Interviewer: How does a nanobody grip a surface where greasy side chains sit among charges and exposed backbone? That is the problem on this MOSC domain-containing protein.

The target is: MEKKISMATIVSINISGSGGVPKLPLKTAIVRFEGVEGDLNRFRTERKNGDPGRAVSIFSMERILQLQEEGHPIDIGTAGENFTIEGIDWPKMEVGMMIRFGSTLIRLSEPCAPCSKIGGSFMENEFSRIDQNKRSGWSRWSASVIEEGAVSVGDAVYLEDI

The starting nanobody is: QVQLQESGGGLVQAGGSLRLSCVASGRTISDDVMVWFRQAPGKERKFVAAIWLGSISYAESVKGRFTISRDNAKNTVHLQMNSLKPEDTAVYYCHSNKYGDRADYWGKGTQVTVSS

This is the structural model for those sequences.
């Protein structure tokens, strides 16, 4: 059964085998409960003890573009998101929302707090520019993987009601 | 020059089997994400199976019937297709992409036709 038609699309899939930022692209990726295959999520591994609620992360293509127009050196994957998505109504994202793309399903767990590791993406290291507490709707989101699968660039993204 | 060349397609009756191969030249694919897609006439290209390192993923519609494998010594990826159904009829494409590389590569496709 198909949910409401979504205008959202996977623009890029980004991983880092050594951890940290920037994450670099793949056209098709395998998604496991632990995260995207080949990706080392140092924040989850080092600070959250492998928390499944932080298996993957998503971010707005529109926010990246707007920050670039303001002069920030941010680009796809430089803030460490696994999935760069266009077309989501980011101010309406909430904990517990389910998002489907490719053959995978994820559940939003929390906004990602930015830190100095992504400071290079911002003029004067102003990484708080994407802090949800300061600018609602501007953060990345962490999510758990509910259904493992695969995802390709260009896949449609659907928001599912519970 | 990089080439992906699929083979092993053909006409088969429902319930039958086919084994597709994708041989790469011009690049080593052992570290690539290797993917099979398929495209039925008039439809979008759809994911079938992927293999990367030690991980494999299948589209739900083919789980239990199709098996992807890789032979690094021969620079080849295979798709064993068992219990074929008419809805598996499509052109099957091999795709290769590498982490951190913007380039990706497609084969020309091989036709699979499953008759009832």
């Amino acid at each position: 059964m198909e949910k409401k038609i979504s205008m959202a699309t996977i623009v890029s899939i980004n991983i880092s085998g050594s951890g940290g930022v920037p994450k670099l692209p793949l056209k098709t990726a395998i998604v496991r409960f632990e995260g995207v295959e080949g990706d080392l999520n140092r924040f989850r591994t080092e600070r959250k003890n492998g928390d499944p609620g932080r298996a993957v992360s998503i971010f707005s293509m529109e926010r990246i573009l707007q920050l670039q127009e303001e002069g920030h050196p941010i680009d796809i994957g430089t803030a460490g998101e696994n999935f760069t998505i266009e077309g989501i109504d980011w101010p309406k994202m909430e904990v517990g929302m389910m998002i489907r793309f490719g053959s995978t399903l994820i559940r939003l767990s929390e906004p990602c707090a930015p830190c100095s590791k992504i400071g290079g993406s911002f003029m004067e290291n102003e990484f708080s520019r994407i802090d949800q507490n300061k600018r609602s709707g501007w953060s990345r989101w962490s999510a758990s993987v509910i259904e493992e699968g695969a995802v390709s660039v260009g896949d449609a993204v659907y928001l599912e009601d519970i | 020059q990089v080439q992906l060349q699929e083979s092993g397609g053909g006409l088969v009756q429902a319930g039958g089997s086919l084994r597709l191969s994708c041989v790469a030249s011009g690049r080593t694919i052992s570290d690539d994400v290797m993917v099979w897609f398929r495209q039925a006439p008039g439809k979008e290209r759809k994911f079938v199976a992927a293999i990367w390192l030690g991980s494999i993923s299948y589209a739900e519609s083919v789980k239990g019937r199709f098996t992807i494998s890789r032979d690094n010594a021969k620079n080849t990826v295979h798709l064993q297709m068992n219990s074929l159904k008419p809805e598996d009829t499509a052109v099957y494409y091999c795709h290769s992409n590498k982490y951190g590389d913007r380039a990706d590569y497609w084969g020309k496709g091989t036709q699979v036709t499953v008759s009832s």

Designer: It has to cover the greasy parts without stranding the polar ones. Numbering is sequential along each chain, rather than by antibody convention. All structures and binding effects here are computed estimates, untested by experiment.

Interviewer: The first round is V35I/S55D/S57A. What do those nanobody residues touch?

Designer: V35 rests on the target's T28, S55 hydrogen-bonds to its E37, and S57 meets its I30. Computed binding goes down, and no reliable pose emerges. Aspartate may repel E37, though any of the three could be responsible.

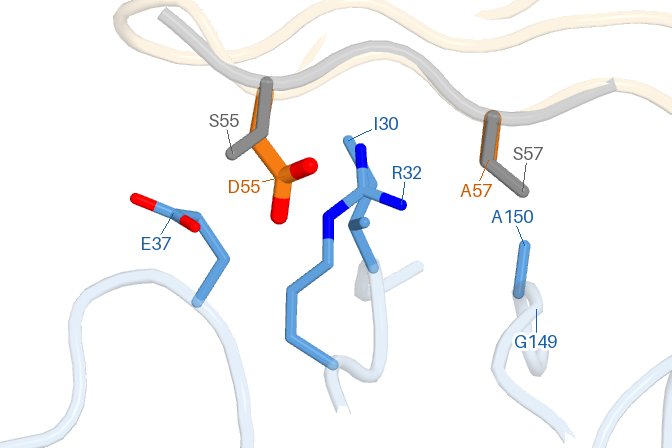
S55D and S57A near target I30, R32 and E37, overlaid on the earlier pose, with old side chains gray, new ones orange and target residues blue. These views use one predicted model apiece and draw its polar contacts as dashes; the discussion ignores those that don't recur across predictions.

Interviewer: What about I51L/W52M/N97Y?

Designer: I51 grazes target I30, W52 covers target I15, L26, E37 and G38, and N97 hydrogen-bonds to the target's K27 backbone. These substitutions are expected to hurt. The placement is uncertain, but flexible methionine may replace a flat ring poorly.

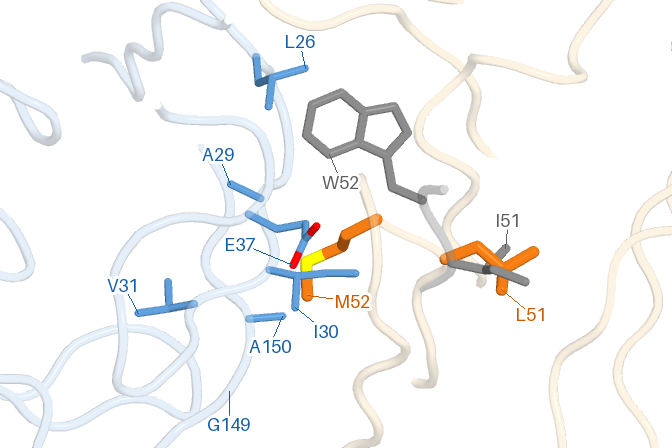
W52M and I51L on the earlier pose, near target L26, I30 and E37.

Interviewer: And V35L/Y99G/R102A?

Designer: V35 meets target T28, and R102 brushes its K27. Y99, in CDR3, lies against target I15, S16 and L24 and hydrogen-bonds to the G17 backbone. The variant is predicted to bind more weakly, with no dependable pose. Glycine might leave CDR3 too floppy.

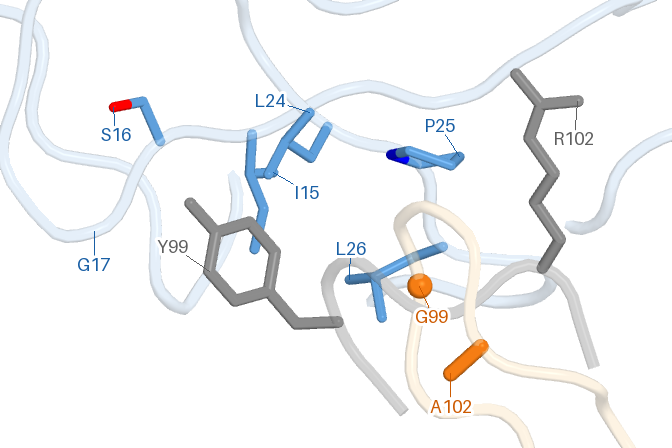
Y99G and R102A on the earlier pose, with target I15, G17 and L24.

Interviewer: S57I/Y99A/R102Y returns to some of those positions.

Designer: Again S57 meets target I30, Y99 covers the I15 region, and R102 skims K27. Computed binding goes up sharply, making this the current lead. I57 reaches target I30, E148 and G149, A99 sits on target I15 and L26, and Y102 only skims K27. Isoleucine plausibly buries more greasy surface, but the credit cannot be divided.

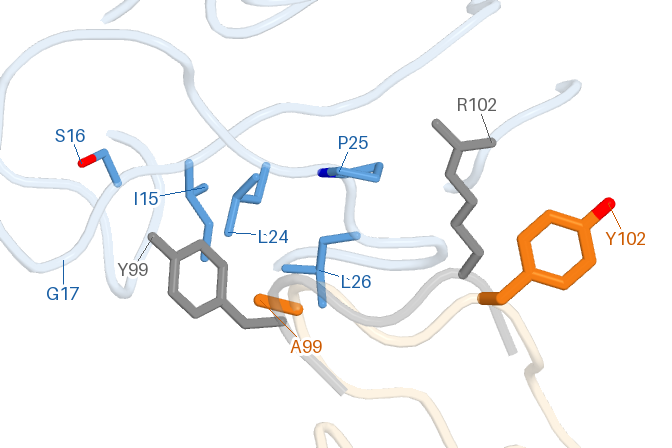
Y99A and R102Y with target I15, L24 and L26.

Interviewer: What does I56T/N97S do?

Designer: I56 hydrogen-bonds through its backbone to target R32, while N97 now bonds to the target backbone at K27 and T28. Predicted binding is essentially unchanged, so the current lead stays. T56 keeps its bond. S97 touches K27 without the hydrogen bonds, suggesting they are dispensable.

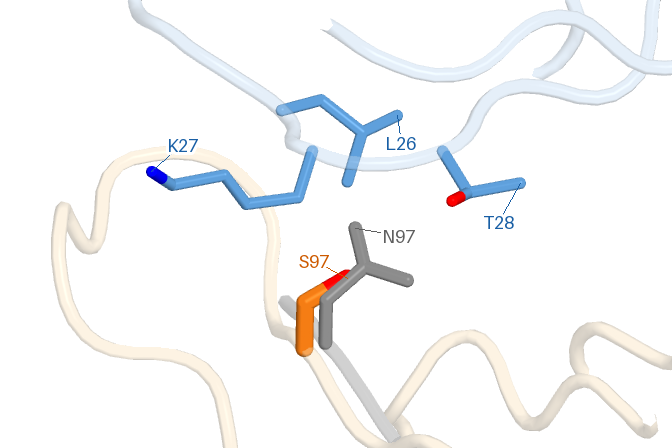
N97S beside target L26, K27 and T28.

Interviewer: And W52Y alone?

Designer: W52, in CDR2, now lies against target E37 and G38. The substitution is expected to help greatly and is carried forward. Tyrosine keeps those contacts, and the nanobody's S55 gains one with target I30. Perhaps the smaller ring lets CDR2 settle closer.

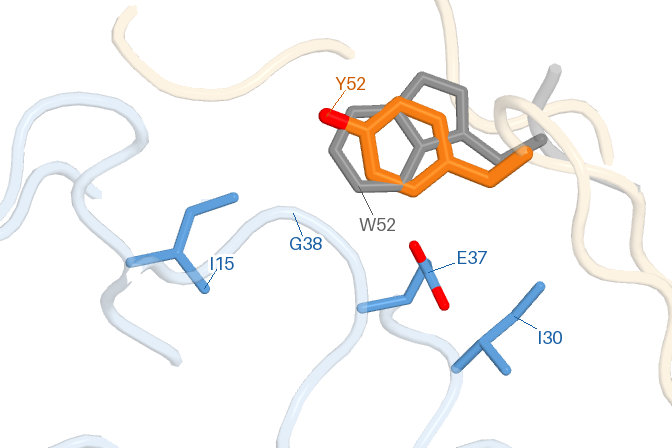
W52Y with target I30, E37 and G38.

Interviewer: How about I57K/G100F?

Designer: I57 covers target I30, E148 and G149, and G100 shares a backbone hydrogen bond with target P25. Computed binding drops steeply, without a trustworthy pose. Lysine may suit the greasy patch poorly, or phenylalanine may crowd the backbone pairing.

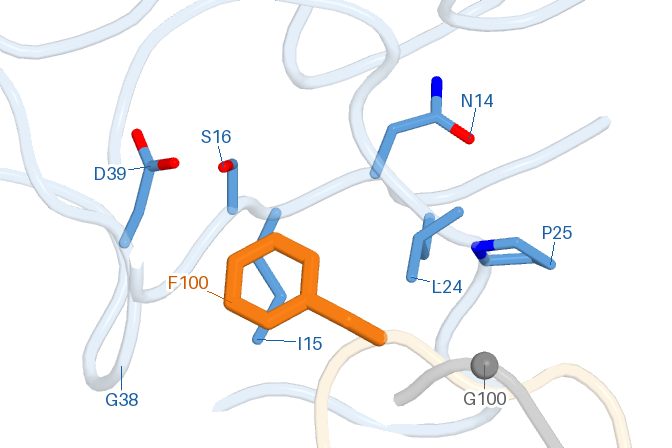
G100F on the earlier pose, near target I15, L24 and P25.

Interviewer: Next comes S55F/D101Y/Y102F.

Designer: S55 touches target I30 and hydrogen-bonds to E37, while D101 and Y102 graze target P25 and K27, respectively. This version is predicted to bind far more weakly. It docks differently, with F55 on target V21, P22 and T78, and F102 on target P25, L26, K27 and V153. A bulky ring may not fit serine's niche.

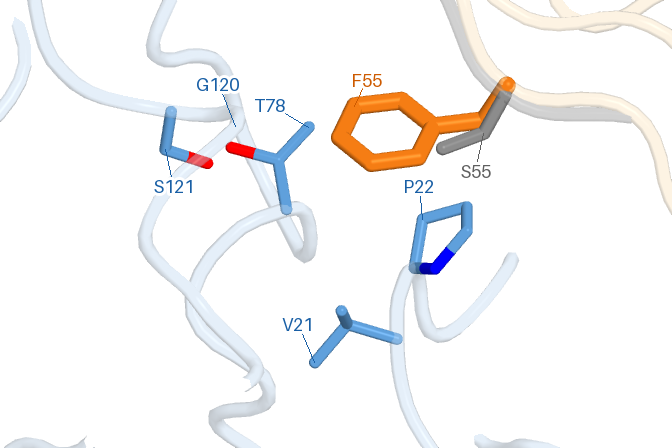
S55F near target V21, P22 and T78, with the old binder laid onto the new pose.

Interviewer: What about I56T by itself?

Designer: I56 offers its backbone to target R32. Computed binding holds about level, and the current lead stands. Threonine makes the same bond, which presumably depends little on this side-chain swap.

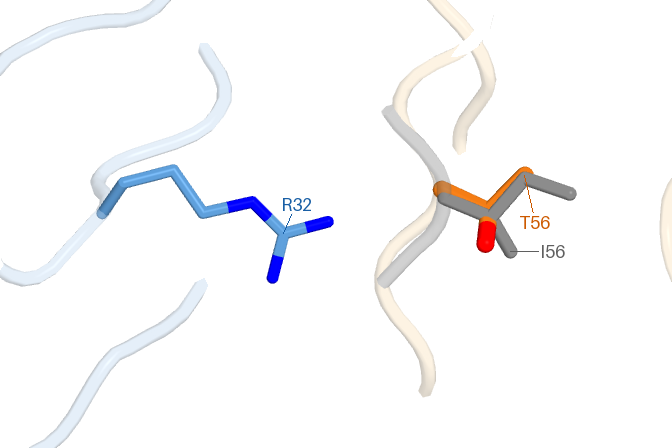
I56T beside target R32.

Interviewer: And Y52F/N97H?

Designer: Y52 rests on target E37 and G38, and N97 bonds to the target's K27 and T28 backbone. The pair is predicted to bind more tightly and becomes the current lead. F52 keeps the ring's contacts, so the hydroxyl seems unnecessary. H97 retains the K27 bond and reaches target L26, while the nanobody's H95 now meets K27. That extra packing may explain the gain, though neither substitution is isolated.

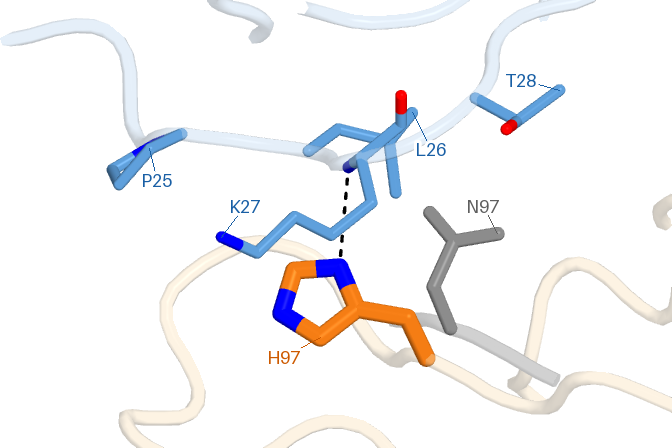
N97H with target L26, K27 and T28.

Interviewer: What happens with L53F?

Designer: L53 lies just at the edge of target E37 and G38. The substitution is expected to hurt badly, and the model finds no convincing pose. Such slight starting contacts do not explain the loss.

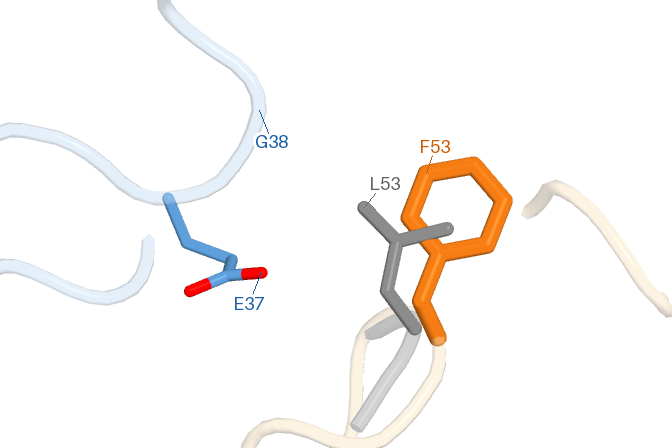
L53F near target E37 and G38.

Interviewer: Then F52I/I57A?

Designer: F52 covers target E37 and G38, and I57 spans target I30 and E148 through A150. Computed binding goes down a long way. I52 shifts to target T28, A29 and I30, and A57 keeps only I30. Elsewhere, the nanobody's V33, A50 and S55 lose packing, while its F37, F47 and Y102 gain some. Shrinking both side chains probably lets the interface slip.

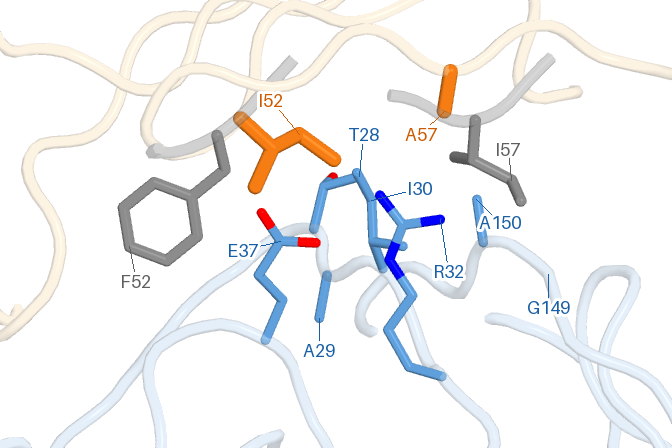
F52I and I57A with target T28, I30 and E37.

Interviewer: And F52I/I56T/A99V?

Designer: F52 lies on target E37 and G38, I56 bonds to its R32, and A99 nestles against its I15 and L26. Much weaker binding is predicted, with the pose unresolved. Since I56T is neutral alone, the lost ring or the branched valine is the likelier cause.

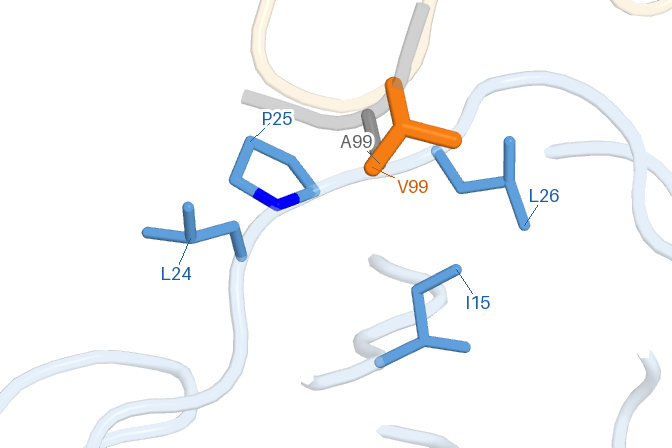
A99V near target I15 and L26.

Interviewer: What of F52Q/S55P/I56L?

Designer: Besides F52 on target E37 and G38 and I56 on its R32, S55 now hydrogen-bonds to both R32 and E37. Computed binding falls heavily. Q52 keeps only E37, P55 bonds to R32 through its backbone, and L56 hardly reaches R32. The nanobody's L53 and G54 gain backbone bonds to E37, which apparently cannot replace the ring and hydroxyl.

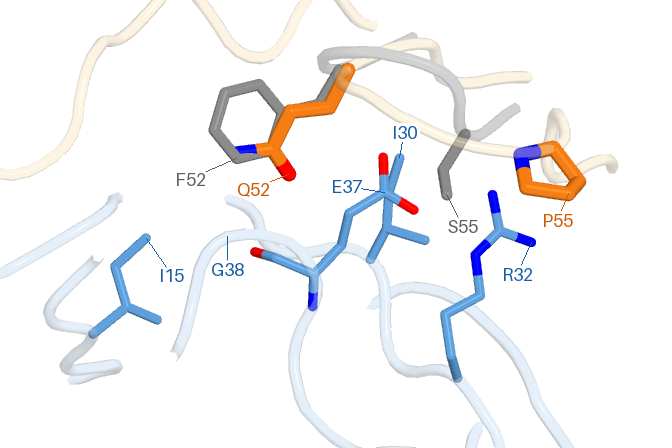
S55P and F52Q with target R32, E37 and G38.

Interviewer: And V35L/L53I?

Designer: V35 sits on target T28, and L53 brushes target E37 and G38. These are expected to hurt severely, and no credible pose appears. Every variant enlarging V35 fares worse, hinting at tight space, but each carries other substitutions.

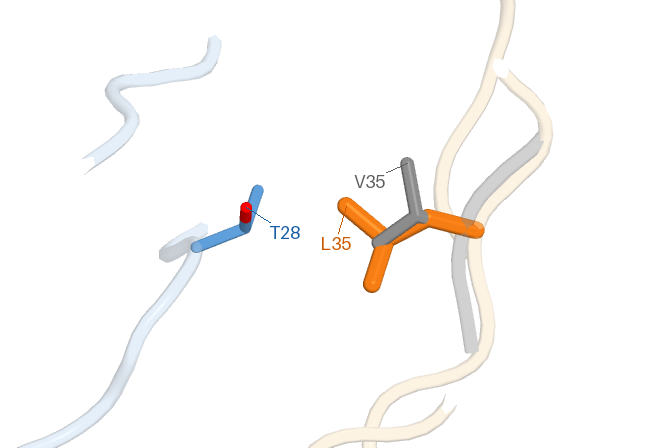
V35L on the earlier pose, beside target T28.

Interviewer: Which design comes out best?

Designer: The one carrying W52F/S57I/N97H/Y99A/R102Y. It is predicted to bind far more tightly than the start, with a confidently modeled interface.

Its sequence is: QVQLQESGGGLVQAGGSLRLSCVASGRTISDDVMVWFRQAPGKERKFVAAIFLGSIIYAESVKGRFTISRDNAKNTVHLQMNSLKPEDTAVYYCHSHKAGDYADYWGKGTQVTVSS

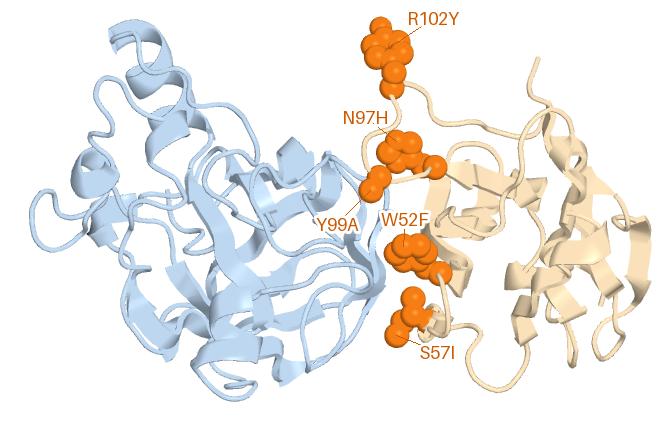
The final complex, with the target pale blue, the nanobody pale orange and the changed side chains as orange spheres.

Interviewer: So what does this target want from a binder?

Designer: In CDR2, the predictions favor a single aromatic ring at 52 against target E37 and G38, serine at 55 bonding to target R32 and E37, and isoleucine at 57 over target I30 and E148 through A150. Position 56 works through its backbone and tolerates threonine. In CDR3, they favor histidine at 97 along target L26 and K27, alanine at 99 against target I15 and L26, and glycine at 100 pairing with target P25. The framework's F47 rests on target A150.

They disfavor replacing L53 with phenylalanine. Less certainly, since these substitutions come in groups, they argue against losing the ring at 52, replacing the serine at 55, shrinking or charging 57, and adding bulk at 35 or 100.